A tyrosine in a surface loop, next to a lysine, is the landmark of this site on the target, the small redox protein thioredoxin. The site also takes in the N-terminus and parts of nearby strands and helices. The binder is an antibody Fv.

Target sequence: MESFKDVISSGQLVLVDFYATWCGPCKTMHPVLLELKQRLGEQIRILKIDVDKYQNTAAEYRIQSVPTLMLFRNGQMLWRQSGALPLNALLQQVQAHL

Starting design: VH: QVQLVQSGAEVKKPGSSVKVSCKASGGSSSFYRDSWVRQAPGQGLEYLGYIELSFDYINYNEKFKGRVTITADKSTSTAYMELSSLRSEDTAVYYCARQTIDPEIGLLLDAVWGQGTMVTVSS VL: DVVMTQSPLSLPVTLGQPASISCRSSQSLVDYRGINLLNWFQQRPGQSPRRLIYKASTRASGVPDRFSGSGSGTDFTLKISRVEAEDVGVYYCMQDLKDPPTFGQGTKLEIK

Backbone model:
């Protein structure tokens, strides 16, 4: 069994998508994240966090708007952005940290 | 394969409490939801609540309002459900169930159920 | 809470014939991705429940292909194309879109 903190503290590159079910732009991120995973395979691990359900985690990372994307490796936040991204912009950010 | 083994049947007096255990064995490391569901004799299924230990998250069915406590012990792979202030209407088989959480797509996959624990509340 | 309503509550069926069970929810079960978070469970006499269908129409591992699910939004159907003796039991729909998860009343399938 893994916790959220175990995963982001690993040596893997982890992309976290903070979202809400009422959020229209969050809907557009779903196919983007699926395609990102298809292209990068095991080079990336993706976690989706519902901010309305997991409020303590959202508060810990000061999530003020959705979607918010974060990259982690070894427990360190490498990159953060509020708002939806198209695939090629997201891919560039992820590839810069591979 | 994950297997869930529950504690044995209990007979309780009204006003007392019961604590049912659910020990998991087998399976690989992943994200889980451990749910508690009961079934009164001849009746349907009813959720009590669930724990997602990986996310430090617990949900309780509001119907049971403060009478249910769900905990888990990571080191023993055991989940617990305690129901307090027992009434005769709480006589039921209590099940634990585990579902794999796929965190990449946010879906609950595969469900495994324990064998059930009969709790009888009688005066 | 989301109310789940099944019909019929009792379903006598002749061996080898089809069976159909309806489930209606008090609100849409479509999530933000367009996925229907509706499950079907089977409980054989004296046994724990097992999941047959998830996402309204996807069979769980090890479930025979005579079981199929359909529907969207608030109306869902479980079908058994040819009922076998081992299919006797109670069938439950369950939603897991909104907390707490909720079950339908159950449909008791019996062989005539």
């Amino acid at each position: 069994m893994e916790s959220f903190k175990d995963v982001i503290s690993s040596g893997q590159l982890v992309l976290v998508d903070f979202y809400a079910t009422w959020c229209g732009p969050c809907k557009t991120m779903h196919p983007v994240l699926l395609e990102l995973k298809q292209r990068l395979g095991e080079q990336i691990r993706i976690l989706k966090i519902d901010v309305d359900k997991y409020q303590n985690t959202a508060a810990e990372y000061r999530i003020q708007s959705v979607p918010t994307l974060m990259l982690f490796r070894n427990g360190q936040m490498l990159w953060r952005q509020s708002g939806a991204l198209p695939l090629n912009a997201l891919l560039q950010q992820v590839q810069a940290h591979l | 394969q994950v297997q869930l083994v529950q504690s044995g049947a209990e007979v309780k007096k009204p006003g007392s409490s019961v604590k049912v255990s659910c020990k998991a064995s087998g399976g690989s490391s992943s994200f889980y939801r451990d749910s508690w569901v009961r079934q009164a004799p001849g009746q349907g299924l009813e959720y009590l609540g669930y724990i997602e230990l990986s996310f430090d998250y617990i949900n309780y069915n509001e119907k049971f309002k403060g009478r249910v406590t769900i905990t888990a012990d990571k080191s023993t792979s055991t989940a617990y459900m305690e129901l307090s202030s027992l009434r005769s209407e709480d006589t039921a088989v209590y099940y634990c169930a585990r579902q794999t959480i796929d965190p990449e797509i946010g879906l609950l996959l595969d469900a495994v159920w324990g064998q059930g624990t009969m709790v009888t509340v009688s005066s | 809470d989301v109310v789940m309503t099944q019909s019929p509550l009792s379903l006598p069926v002749t061996l080898g014939q089809p069976a159909s069970i309806s489930c209606r929810s008090s609100q849409s079960l479509v999530d933000y991705r367009g996925i229907n978070l509706l499950n079907w469970f089977q409980q054989r006499p004296g046994q724990s429940p097992r999941r047959l269908i998830y996402k309204a129409s996807t069979r769980a591992s090890g479930v025979p292909d005579r079981f199929s699910g359909s529907g969207s939004g608030t109306d869902f159907t479980l079908k058994i194309s040819r009922v076998e003796a081992e299919d006797v039991g109670v069938y439950y729909c369950m939603q897991d879109l909104k907390d707490p998860p909720t079950f339908g009343q159950g449909t008791k399938l019996e062989i005539k």

All structures and binding outcomes here are predictions, and none has been checked by experiment. Binder residues carry the prefix H: (heavy chain) or L: (light chain), and target residues carry none. Numbering runs sequentially along each chain rather than by an antibody scheme. Each step mutates the current lead, the best design so far, and is compared with it.

Step 1 makes H:P103V in CDR-H3, where the proline rests on Leu47 and shares a backbone hydrogen bond with Lys48. The mutation is expected to strengthen the complex and is carried forward. Valine keeps both interactions, so the contacts alone do not explain the gain. A β-branched residue may better suit pairing with a target strand.

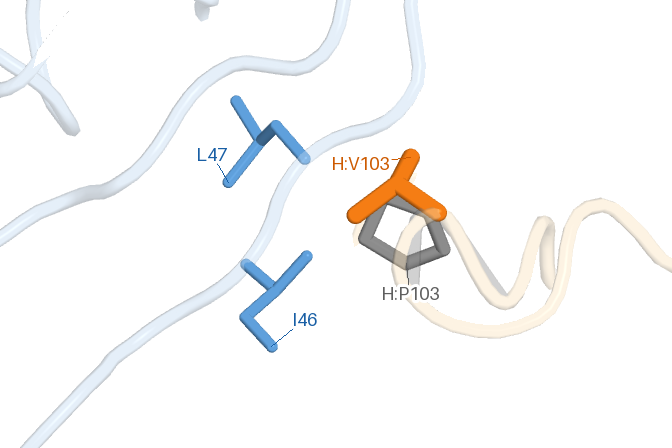
H:P103V beside Ile46 and Leu47, with the old side chain in gray, the new one in orange and target residues in blue. These views use one predicted model apiece and draw its polar contacts as dashes; the text follows the consensus of the predictions, so the two can differ.

Step 2 combines H:D34I in CDR-H1 with H:Q99S in CDR-H3. Neither original residue contacts the target consistently. Modeling suggests that the binder loses affinity, and the pair is dropped. The replacements also make no lasting contact, but H:Glu104 no longer lies against Lys37, which hints at an indirect effect on the loop.

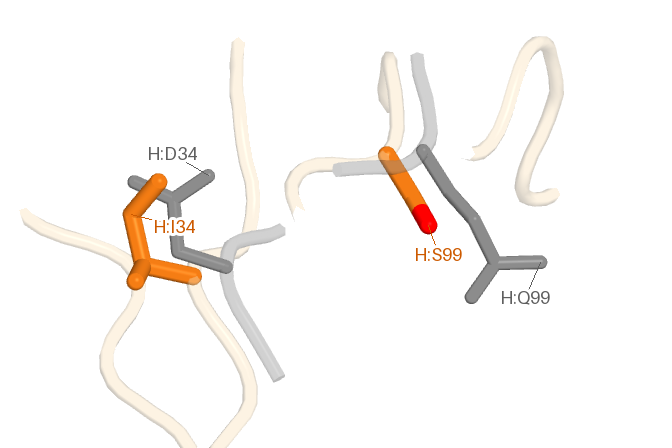
H:D34I and H:Q99S, with no target residue near enough to show.

Step 3 makes H:D34I alone, replacing the same noncontacting aspartate. The variant is predicted to lose affinity and is set aside. Isoleucine does not engage the target either, so the aspartate may matter for the binder's own structure.

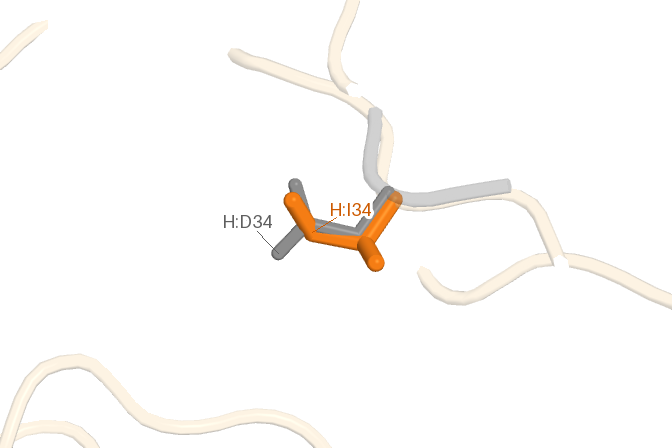
H:D34I, with no target residue near enough to show.

Step 4 makes H:V103K, at the valine that sits on Leu47 and pairs with the Lys48 backbone. The computed change in binding is a large decrease, and valine stays. The variant cannot be placed reliably on the target. A long, positive side chain is probably ill suited to a nonpolar spot flanked by Arg45 and Lys48.

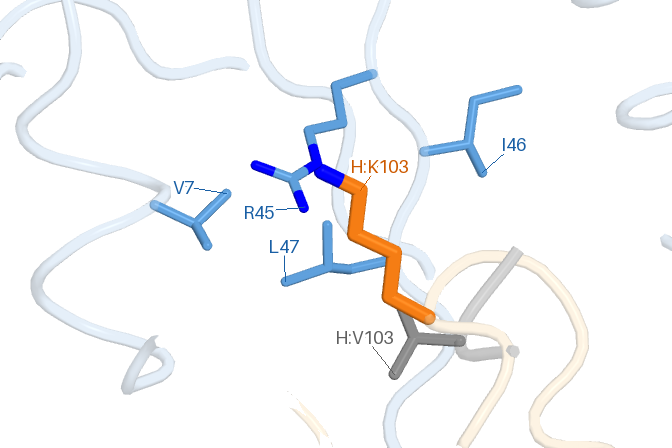
H:V103K laid onto the earlier design's pose, near Val7, Arg45, Ile46 and Leu47.

Step 5 pairs H:Y57E in CDR-H2 with L:R33T in CDR-L1. The tyrosine lies against Lys53 and Tyr54, and the arginine against His30. Binding rises, according to the model, and both mutations enter the current lead. H:Glu57 contacts Tyr54 and Asn56 and hydrogen-bonds to the backbone of Asn56 and Thr57 and to the Thr57 side chain, while L:Thr33 still meets His30. Lys53 loses its contacts with H:Tyr50 and its salt bridge to H:Glu52, but gains a bond to the L:Asp96 backbone. The carboxylate plausibly helps by capping exposed amides at the start of a helix, although this step cannot separate the mutations.

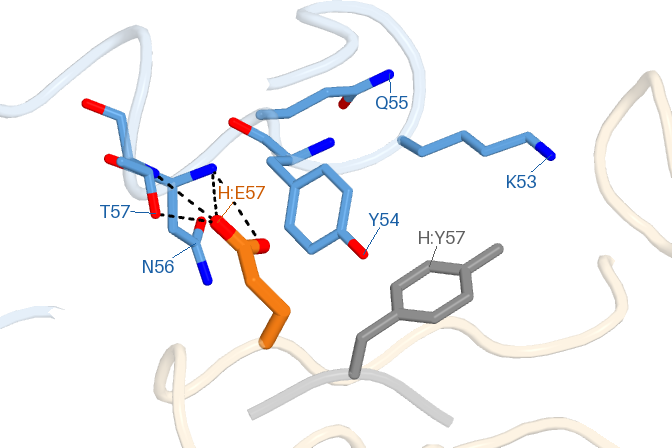
H:Y57E beside Lys53, Tyr54, Asn56 and Thr57.

Step 6 combines H:E57T with H:E104R. The first glutamate bonds to Asn56 and Thr57, while the second, in CDR-H3, only grazes Lys37, Arg45, Ile46 and Lys48. The pair is expected to weaken the complex greatly and is discarded. No dependable binding geometry emerges. Threonine may be too short to keep the hydrogen bonds, and arginine may be repelled by its basic neighbors, so either could be responsible.

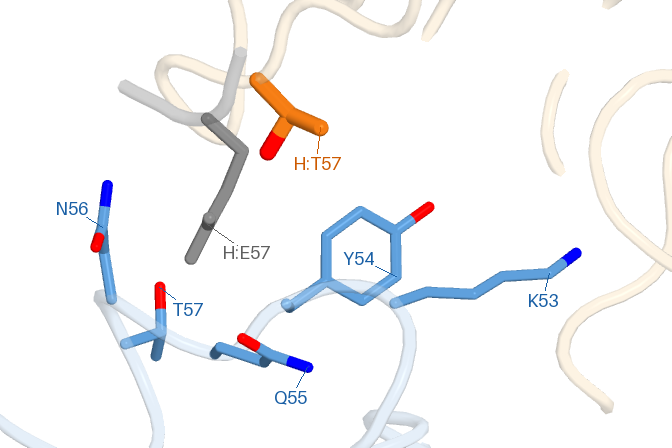
H:E57T with Tyr54, Gln55, Asn56 and Thr57.

Step 7 makes the reversion L:T33R, where threonine touches His30. Modeling suggests that the binder retains about the same affinity, and the current lead keeps threonine. Arginine also touches His30. Elsewhere H:Glu104 gains a salt bridge to Arg45, and L:Asp31 and L:Tyr32 gain interactions with Thr21, without evident benefit. This points to H:Y57E as the source of the gain in step 5.

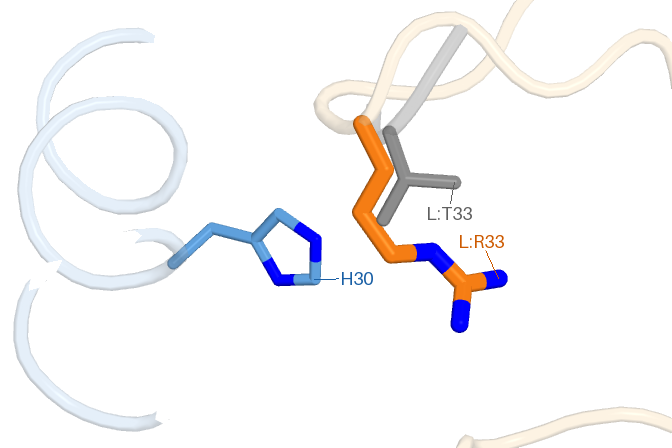
L:T33R beside His30.

Step 8 joins H:F31V in CDR-H1 with L:D99E in CDR-L3. The phenylalanine covers Glu2, Ser3 and Val7, and the aspartate lies against Lys53. The variant is predicted to lose much affinity and is not kept. H:Val31 only brushes Glu2, and L:Glu99 scarcely meets Lys53. Losing the ring's broad surface is a plausible cause, but neither mutation is tested alone.

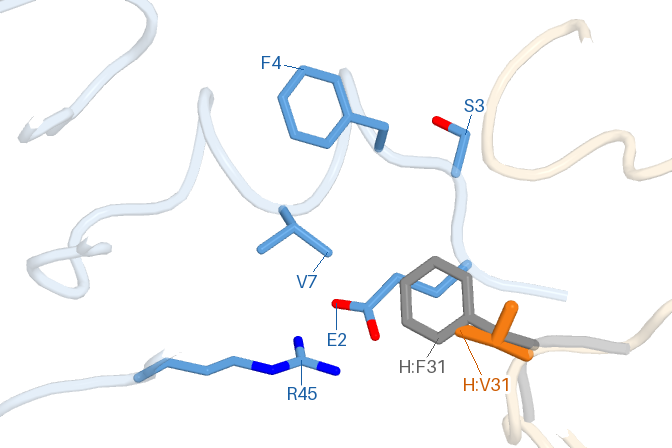
H:F31V with Glu2, Ser3, Phe4 and Val7.

Step 9 makes H:E57M and L:T33Q, replacing the glutamate bonded to Asn56 and Thr57 and the threonine on His30. The computed effect is a decrease in binding, so the current lead stands. Methionine rests on Lys53 and Tyr54 without the glutamate's hydrogen bonds, and the link from L:Asp96 to Lys53 disappears. Glutamine adds bonds to His30 and Lys48, which apparently do not compensate.

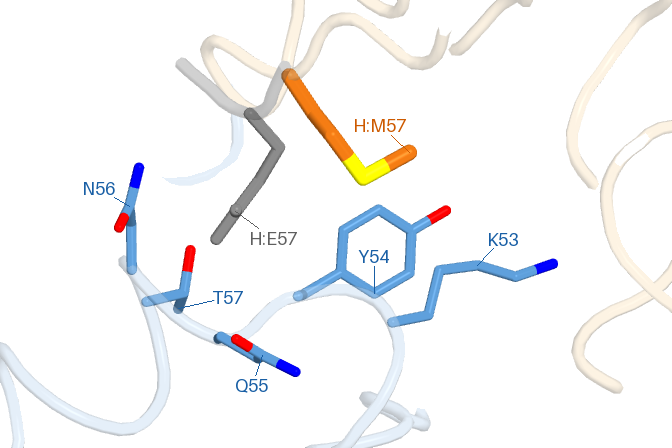
H:E57M beside Lys53, Tyr54, Asn56 and Thr57.

Step 10 makes L:Y32R in CDR-L1. The tyrosine nestles among Tyr19, Thr21, Cys26 and Lys27 and hydrogen-bonds to Lys48. Binding drops sharply in the model, and tyrosine is retained. Arginine forms a salt bridge with Asp17, but packs only against Tyr19 and brings its charge close to Lys48. Lost packing and repulsion probably outweigh the new ion pair.

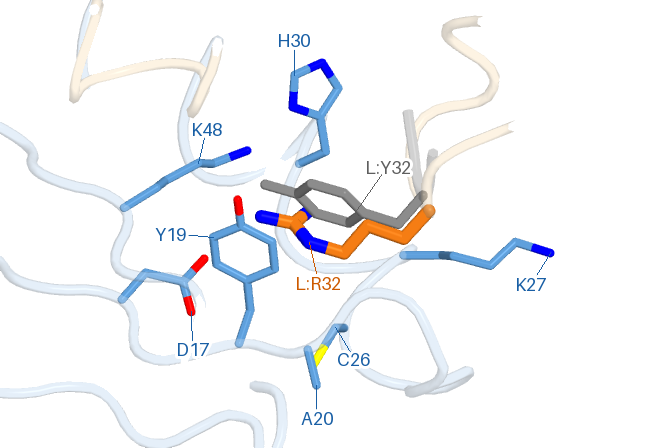
L:Y32R among Asp17, Tyr19, Cys26, Lys27 and Lys48.

Step 11 combines H:E52A and H:D56T in CDR-H2. The glutamate leans on Tyr54 and hydrogen-bonds to it, while the aspartate hardly reaches Asn56. The pair is expected to leave the complex about as stable as before and is not adopted. Alanine has no persistent contact, and the H:Thr56 backbone bonds to Asn56. H:Glu57 trades its bond to the Thr57 side chain for one to the Gln55 backbone, and L:Asp99 gains a salt bridge to Lys53. H:Glu52 thus seems dispensable, though these gains could mask a cost.

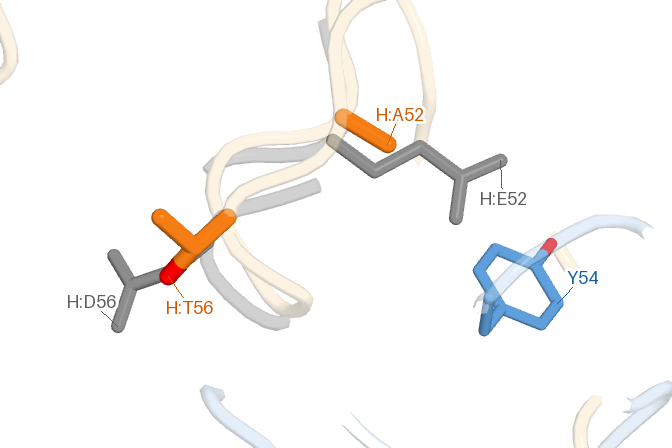
H:E52A and H:D56T, shown with Tyr54.

Step 12 pairs H:Y32M in CDR-H1 with H:S54W in CDR-H2. The tyrosine contacts Met1, and the serine hydrogen-bonds to the backbone of Glu2 and Phe4. Modeling suggests a large loss of affinity, and both are discarded. Tryptophan keeps the Phe4 bond and presses against Ser3, Phe4 and Tyr54, but the Glu2 bond is gone and Met1 loses contact with both H:Met32 and the framework residue H:Lys74. Either mutation may loosen the hold on the N-terminus.

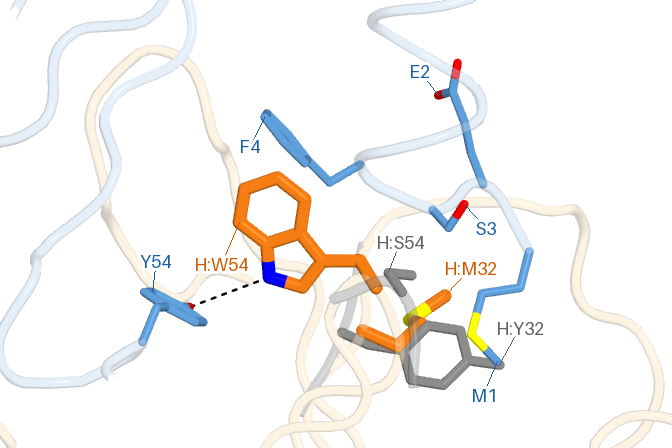
H:S54W and H:Y32M with Met1, Glu2, Ser3, Phe4 and Tyr54.

Step 13 makes H:F31R and H:E57N, altering the ring over Glu2, Ser3 and Val7 and the carboxylate at Asn56 and Thr57. The variant is predicted to bind far more weakly and is dropped. Arginine hydrogen-bonds to Tyr54 in place of the N-terminal packing, and asparagine merely rests on Tyr54. The backbone bonds from H:Val103 to Lys48 and from L:Asp96 to Lys53 also vanish, suggesting a wider shift that cannot be assigned to one mutation.

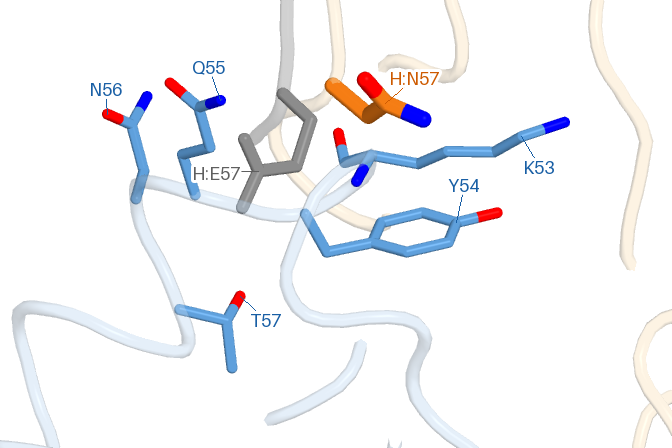
H:E57N beside Tyr54, Gln55, Asn56 and Thr57.

Step 14 combines H:E104W with L:Y32T. The glutamate makes only glancing contacts, whereas the tyrosine engages Tyr19, Thr21, Cys26, Lys27 and Lys48. Computed binding shows essentially no change, and the current lead remains. Tryptophan reaches the hydrophobic Leu33, Leu34 and Ile46, threonine keeps only Tyr19 and Lys27, and L:Lys98 gains a hydrogen bond to Thr21. New burial on one side may offset lost packing on the other.

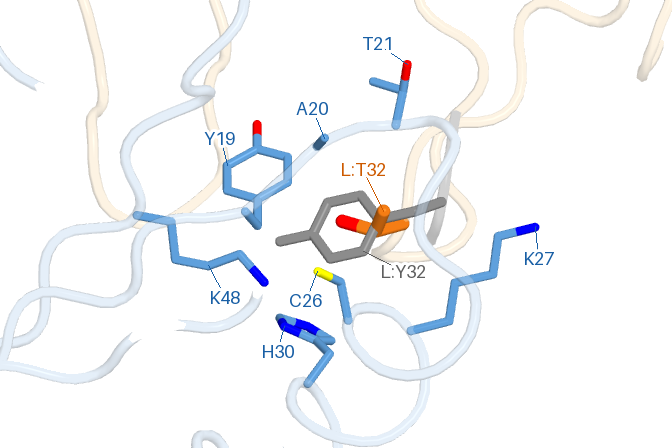
L:Y32T among Tyr19, Thr21, Cys26, Lys27 and Lys48.

Step 15 makes H:L53Y in CDR-H2, where leucine lies against Met1. Binding falls, according to the model, and leucine stays. Tyrosine still contacts Met1, but H:Phe31 loses touch with Glu2. The larger ring may disturb the neighboring CDR-H1 loop.

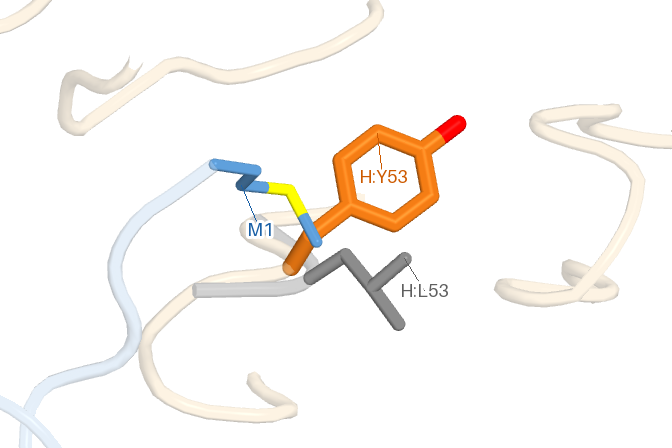
H:L53Y beside Met1.

Step 16 makes H:F55V in CDR-H2, at a phenylalanine set among Phe4, Ile49 and Tyr54. The mutation is expected to weaken the complex markedly and is rejected. Valine keeps Phe4 and Tyr54, and its backbone bonds to Thr57, but it falls short of Ile49. H:Ser54 also loses its bond to Glu2. The smaller side chain probably leaves this hydrophobic pocket underfilled.

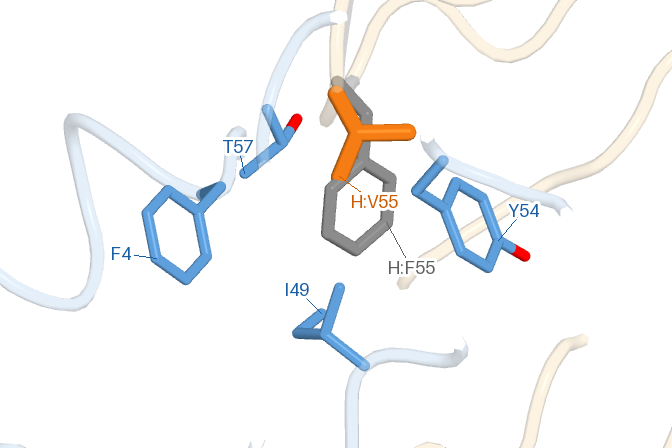
H:F55V with Phe4, Ile49, Tyr54 and Thr57.

Step 17 pairs H:E52V with L:T33R. The glutamate contacts and hydrogen-bonds to Tyr54, and the threonine touches His30. Modeling suggests that the binder gains affinity, and both mutations are kept. Valine lies against Tyr54 and arginine against His30. H:Glu57 adds a bond to the Gln55 backbone, H:Glu104 pairs with Arg45 and L:Asp31 meets Thr21, while the bonds from H:Ser54 to Glu2 and from the L:Asp96 backbone to Lys53 are lost. Since L:T33R alone is neutral, the gain appears to come from H:E52V, at least alongside that arginine. Valine may preserve packing that alanine cannot, without the cost of burying a charge.

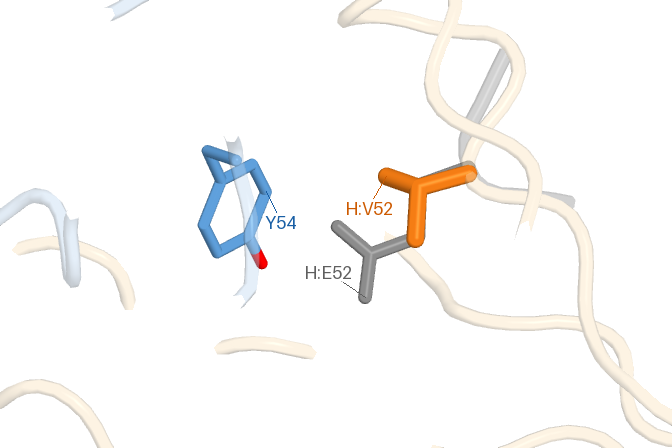
H:E52V beside Tyr54.

The step 17 design is the best overall, with a confidently modeled interface and far better predicted binding than the start. It carries H:E52V, H:Y57E and H:P103V, with L:Arg33 restored.

Final design: VH: QVQLVQSGAEVKKPGSSVKVSCKASGGSSSFYRDSWVRQAPGQGLEYLGYIVLSFDEINYNEKFKGRVTITADKSTSTAYMELSSLRSEDTAVYYCARQTIDVEIGLLLDAVWGQGTMVTVSS VL: DVVMTQSPLSLPVTLGQPASISCRSSQSLVDYRGINLLNWFQQRPGQSPRRLIYKASTRASGVPDRFSGSGSGTDFTLKISRVEAEDVGVYYCMQDLKDPPTFGQGTKLEIK

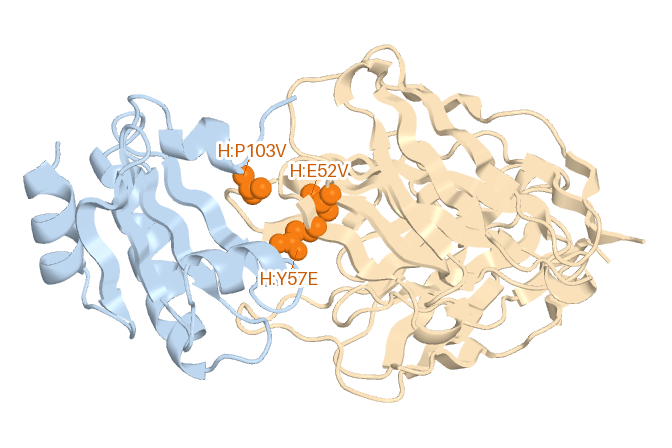
The whole final complex, with the target in pale blue, the binder in pale orange and the side chains that differ from the start as orange spheres.

For this target, the predictions favor a CDR-H2 that meets Tyr54 with a compact nonpolar residue at H:52, an aromatic ring at H:55 reaching Phe4 and Ile49, and a glutamate at H:57 bonding to the helix start from Gln55 to Thr57. They also favor valine at H:103, against the strand bearing Leu47 and Lys48, and tyrosine at L:32, among Tyr19, Thr21 and Lys27. At the N-terminus, leucine is preferred to tyrosine at H:53, and H:Phe31, H:Tyr32 and the small H:Ser54 appear worth keeping, though the evidence for those three comes from paired mutations. L:33 accepts arginine or threonine.

The predictions disfavor positive charge near Arg45 and Lys48, trimming well-packed aromatic rings without compensation elsewhere, and replacing H:Asp34 with isoleucine, even though that position makes no lasting contact with the target.